# Designing a nanobody against a Streptomyces ALF repeat protein

The target is an ALF repeat-containing protein from Streptomyces, possibly just one domain of it. The binding site lies on helices and mixes hydrophobic and charged side chains.

Target sequence: MLAVLADKNSGEIVREAARKALDGTPEDMRRFLDHGLSVARLTDDRLRASRLASAGGPTVKEMAREALRGSEEDLRRFLDEGQHFARLTDYRISVTRIGGAGGPEAKAKVKAGANAGKK

Starting nanobody: QVQLVESGGGLVQAGGSLRLSCAASGRTSSIDLLGWFRQAPGKEREFVAVVDWDTGVTDYAHSVKGRFTISRDNAKNTVYLQMNSLKPEDTAVYYCAVAHILGGFRFRRYWGQGTQVTVSS

Numbering is sequential along each chain rather than following an antibody scheme. All structures and outcomes here are computed, not measured. Each mutant is compared with the parent sequence, meaning the best design so far, and every change is in the binder.

## L to I at position 33, V to A at position 57

L33 in CDR1 packs against target L88, while V57 in CDR2 has no lasting contact. Would these changes help or hurt modelled binding?

Prediction: Help. Both carry forward. I33 touches target F85 as well as L88, A57 meets target Y91, and binder F107 gains target A86. Better hydrophobic packing is a plausible cause, though neither change is isolated.

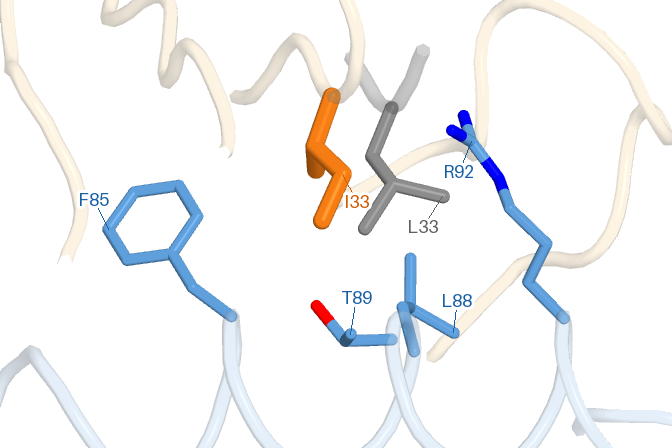
L to I at position 33, with the old side chain gray, the new one orange, and target F85, L88, T89 and R92 blue. Dashes in these pictures mark polar contacts in a single prediction; only those that persist from model to model count as bonds in the text.

## A to S at position 97, A to L at position 99

At the base of CDR3, A97 grazes target F85 and A99 rests against it. Do these changes raise predicted binding?

Prediction: They don't; they lower it sharply. No reliable complex emerges. Added polarity or bulk may disturb the fit around F85.

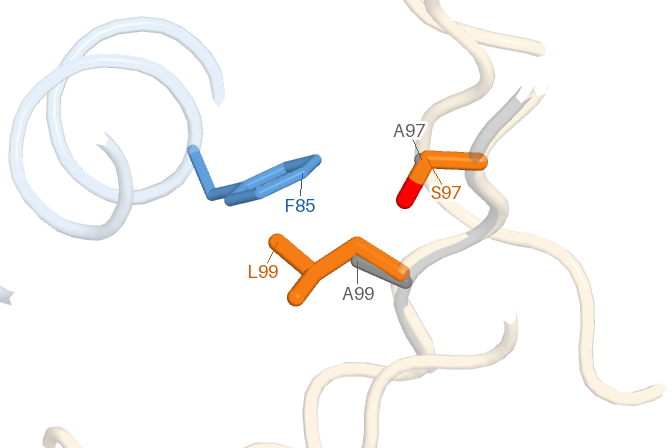
A to S at position 97 and A to L at position 99 near target F85, overlaid on the parent's pose.

## T to V at position 58

Consider this change in CDR2, where T58 hydrogen-bonds to target N115, partly through its backbone. Does it raise, lower or preserve predicted binding?

Prediction: Preserves it, and the parent stays. V58 has no persistent target contact, so those hydrogen bonds seem to contribute little.

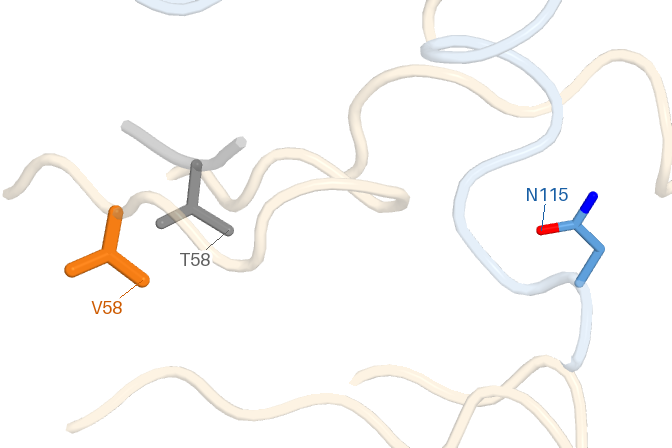
T to V at position 58, with target N115.

## D to E at position 52

D52 in CDR2 forms a salt bridge with target R92. Is this mutant a predicted improvement over the parent sequence?

Prediction: No, it's a step backward. The pose becomes uncertain. Glutamate keeps the charge but is one carbon longer, suggesting that the carboxylate's placement matters.

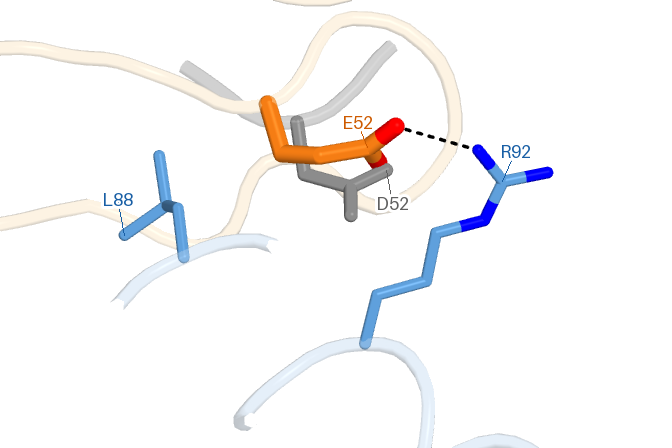
D to E at position 52, with target L88 and R92.

## A to I at position 57, A to F at position 99

A57 touches target Y91, and A99 touches target F85. What's the effect on predicted binding?

Prediction: Negative. The model finds no dependable pose. Phenylalanine may crowd F85, but this pair cannot show which change is responsible.

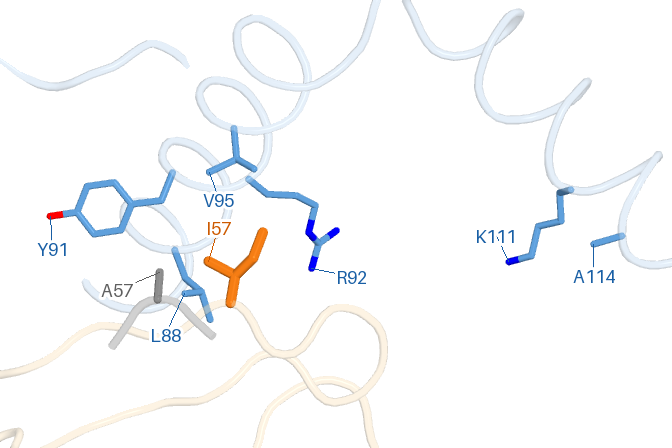
A to I at position 57, with target L88, Y91, R92 and V95.

## D to E at position 32, D to T at position 52

Both aspartates form salt bridges with target R92, and D32 in CDR1 adds a backbone hydrogen bond to it. Would these changes help or hurt modelled binding?

Prediction: Hurt. The binder's placement is unresolved. Threonine cannot form a salt bridge, a possible cause, though the longer acid at 32 may contribute.

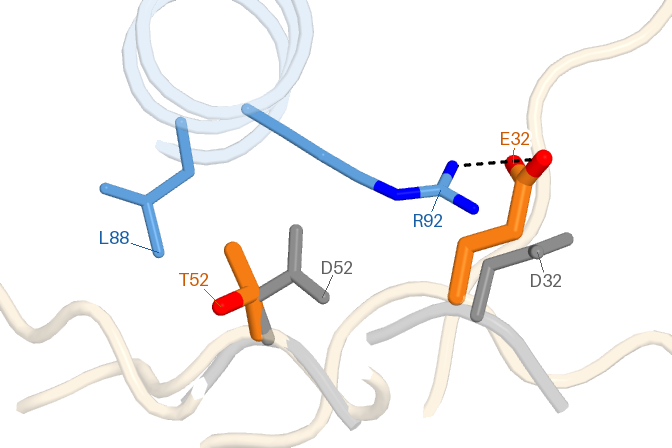
D to E at position 32 and D to T at position 52, with target L88 and R92.

## I to R at position 101

I101 in CDR3 lies against target T89. Does this change raise predicted binding?

Prediction: It does, and this mutant becomes the parent sequence. R101 hydrogen-bonds to T89, which isoleucine's side chain cannot do. That may outweigh the apparent costs: R101 sits near the like-charged target R92, binder D32 loses its bonds to R92, and binder F105 leaves target P58.

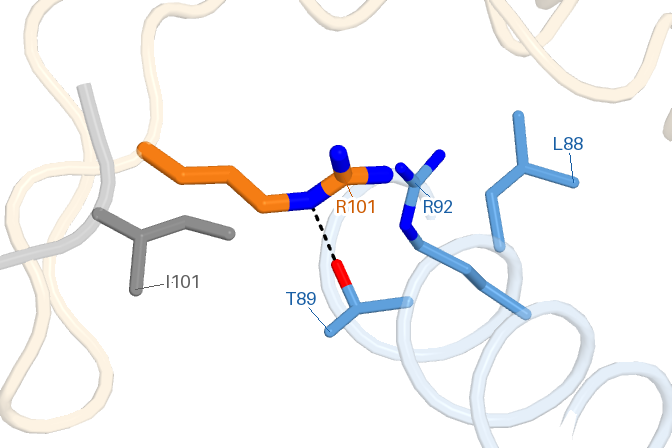
I to R at position 101, with target L88, T89 and R92.

## F to L at position 105

Consider this change in CDR3, where F105 packs against target T59 and E62. Does it raise, lower or preserve predicted binding?

Prediction: Lowers it greatly, leaving no trustworthy pose. Leucine is also hydrophobic, so this helix surface probably needs the breadth of an aromatic ring.

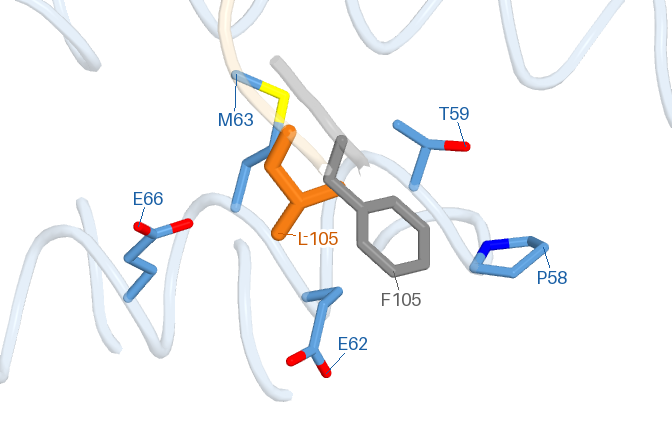
F to L at position 105, with target P58, T59, E62 and M63.

## D to N at position 52, D to E at position 59

In CDR2, D52 pairs with target R92 and D59 with target R87, both through salt bridges. Is this mutant a predicted improvement?

Prediction: No, it's a long step backward, with no settled complex. Asparagine keeps aspartate's shape without its charge, which may weaken the hold on R92. The part played by E59 is unknown.

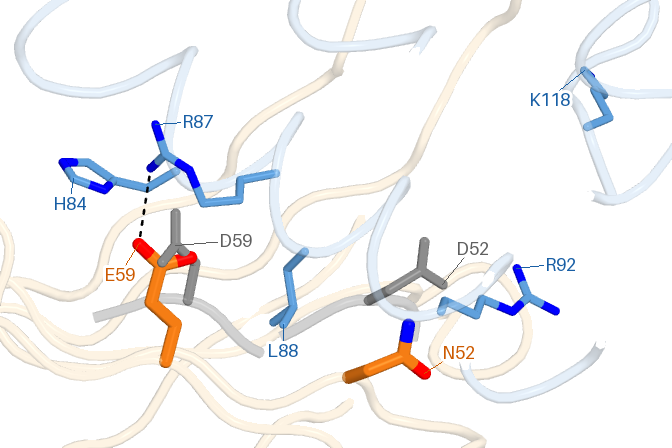
D to N at position 52 and D to E at position 59, with target H84, R87, L88 and R92.

## D to S at position 54, F to Y at position 107

D54 in CDR2 lies against target R92 and forms a salt bridge with it. F107 in CDR3 contacts target M63, F85 and A86. What's the effect on predicted binding?

Prediction: Strongly negative. The model cannot place the binder with confidence. Tyrosine's hydroxyl may suit that nonpolar patch poorly, although an acid is removed at the same time.

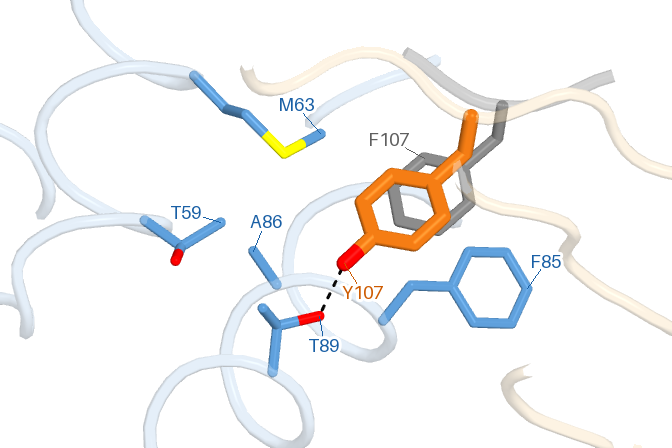
F to Y at position 107, with target T59, M63, F85, A86 and T89.

## I to T at position 33, F to Y at position 105

I33 contacts target F85 and L88, and F105 contacts target T59 and E62. Would these changes help or hurt modelled binding?

Prediction: Hurt, badly. No convincing pose appears. Threonine is smaller and more polar than isoleucine and may cover F85 and L88 poorly, but the changes are not separated here.

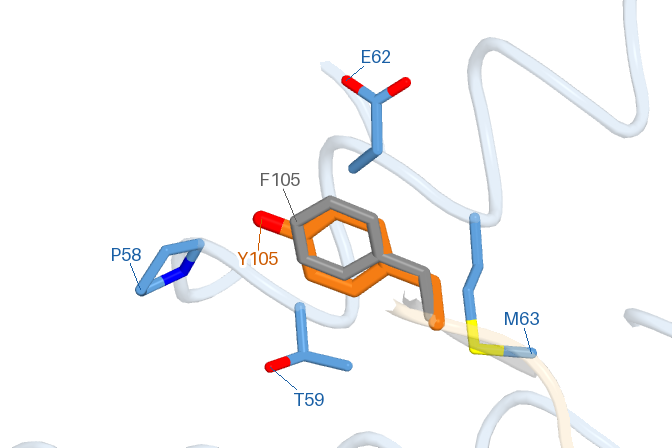
F to Y at position 105, with target P58, T59, E62 and M63.

## I to L at position 33, R to L at position 101

I33 packs against target F85 and L88, while R101 hydrogen-bonds to target T89 near R92. Do these changes raise predicted binding?

Prediction: They don't; they lower it, and the pose shifts. L33 keeps both hydrophobic partners, but L101 only brushes T89 and R92. The missing hydrogen bond is a reasonable suspect, though I33's shape may matter too.

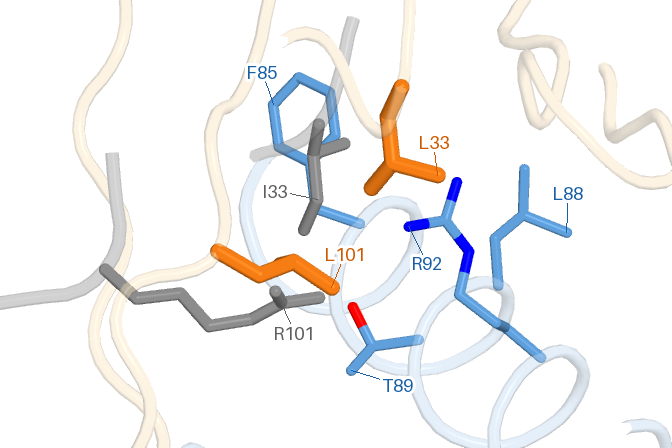
I to L at position 33 and R to L at position 101, with target F85, L88, T89 and R92.

## G to N at position 56, A to I at position 57

Consider this pair in CDR2, where G56 has no stable contact and A57 touches target Y91. Does it raise, lower or preserve predicted binding?

Prediction: Raises it greatly, and both changes join the parent sequence. I57 reaches target L88, Y91, R92 and V95, while N56 stays off the target. Binder D52 gains target L88, binder F107 gains target T59, and binder D59 trades its salt bridge with target R87 for contact with Y91.

The larger hydrophobic side chain probably fills space that alanine leaves empty. Its earlier poor showing may then reflect F99, although N56 could also be helping by shaping the loop.

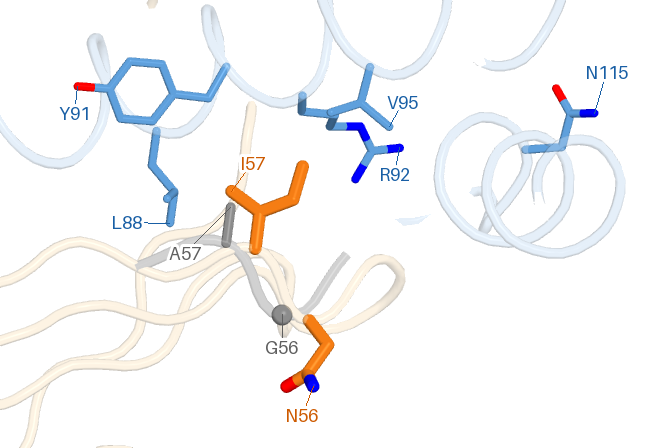
G to N at position 56 and A to I at position 57, with target L88, Y91, R92 and V95.

## R to L at position 101, R to W at position 109

R101 hydrogen-bonds to target T89 and lies against T89 and R92. R109 in CDR3 contacts target R77 and F85 and forms a salt bridge with target E81. Is this mutant a predicted improvement?

Prediction: No, it's far behind the parent. In a shifted pose, L101 meets target K107. W109 touches target R77, E81, G82 and F85, hydrogen-bonding to E81, and binder T55 meets R92. However, the salt bridges from binder R45 to E81 and binder D54 to R92 disappear, and binder F107 leaves target T59. The new packing apparently cannot replace the lost polar anchors.

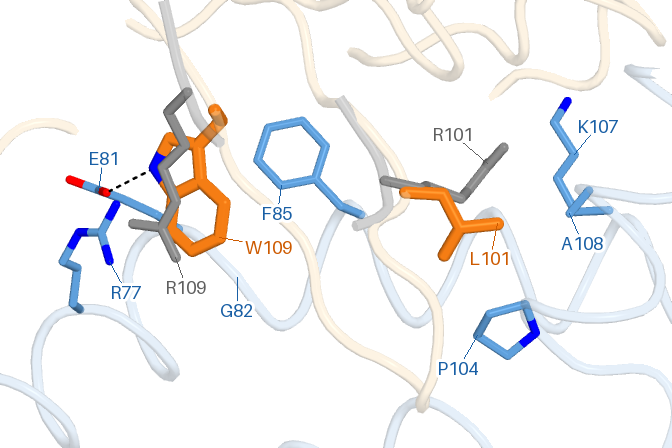
R to L at position 101 and R to W at position 109, with target R77, E81, F85 and K107.

## D to E at position 32, A to V at position 99

D32 now has no consistent contact, and A99 rests on target F85. What's the effect on predicted binding?

Prediction: Strongly negative. E32 just grazes target R92 and V99 still meets F85, but the pose moves and binder F107 loses target A86. Even valine may be too bulky here, though E32 could share the blame.

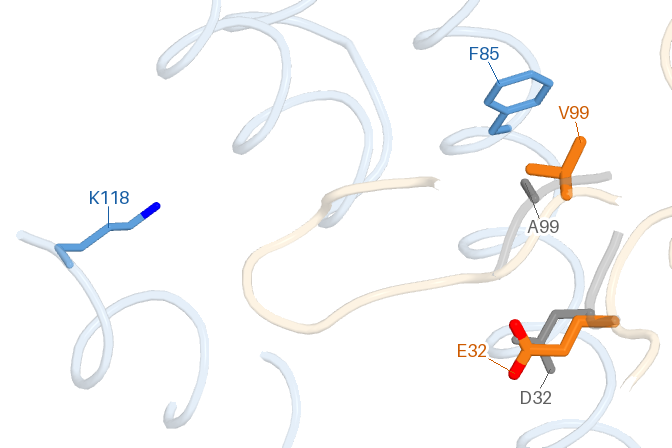
D to E at position 32 and A to V at position 99, with target F85 and K118.

## D to S at position 54, F to Y at position 105

D54 forms a salt bridge with target R92 and touches target G113. F105 lies against target T59 and E62. Would these changes help or hurt modelled binding?

Prediction: Neither, really, so the parent stays. S54 hydrogen-bonds to R92, and Y105 keeps both contacts. Their tolerance here casts suspicion on their earlier partners, Y107 and T33, although the parent has since changed.

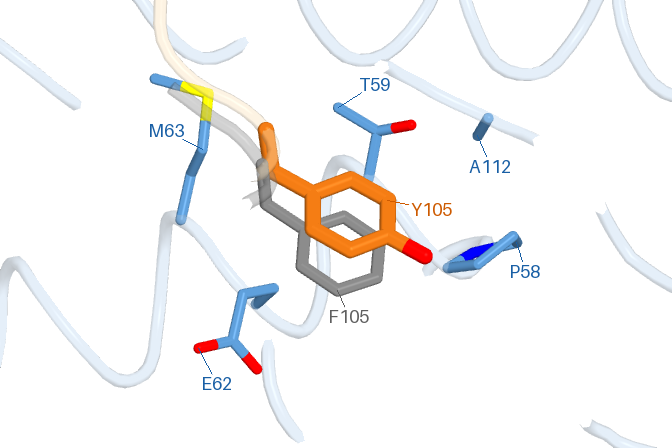
F to Y at position 105, with target P58, T59, E62 and M63.

## A to D at position 97

A97 makes only glancing contact with target F85. Does this change raise predicted binding?

Prediction: It doesn't; it lowers it steeply, and no credible pose remains. A charge in this probably sheltered spot may disrupt the hydrophobic face or the nanobody's own packing.

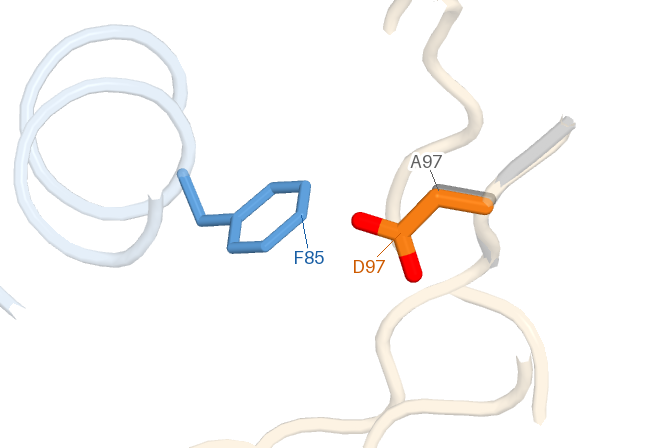
A to D at position 97 near target F85, overlaid on the parent's pose.

## What this target wants from a binder

The best design carries I33, N56, I57 and R101. Its predicted binding is far better than the start's, with moderate confidence in the modelled interface.

Final sequence: QVQLVESGGGLVQAGGSLRLSCAASGRTSSIDILGWFRQAPGKEREFVAVVDWDTNITDYAHSVKGRFTISRDNAKNTVYLQMNSLKPEDTAVYYCAVAHRLGGFRFRRYWGQGTQVTVSS

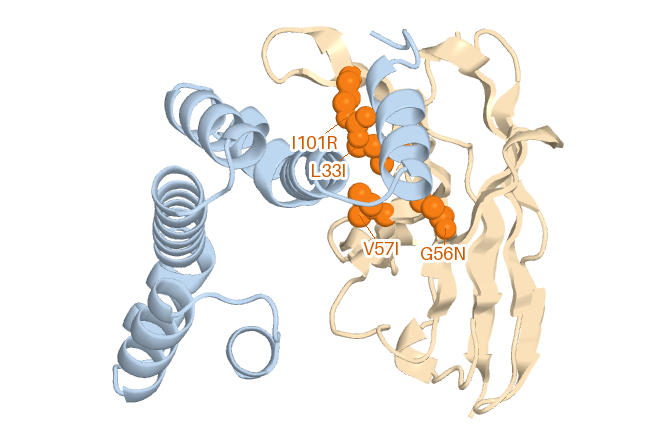
The final complex, with the target pale blue, the binder pale orange and side chains that differ from the start as orange spheres.

The predictions favor hydrophobic coverage of target F85 and L88, extending toward Y91 and V95. Binder I33, I57 and F107 supply this alongside F37 and V50. Position 105 appears to need an aromatic ring, F or Y, against target T59 and E62.

Among polar contacts, the predictions favor aspartate at binder position 52 for target R92, and arginine at 101 for target T89. Binder R45 and R109 pair with target E81, and binder E44 with target R76, though none is tested alone. Positions 54 and 58 look more forgiving.

The predictions argue against charge at binder position 97, a longer or neutral replacement for D52, and leucine at 105. Less certainly, since these changes come only in pairs, they argue against anything larger than alanine at 99, threonine at 33, leucine at 101 and tyrosine at 107.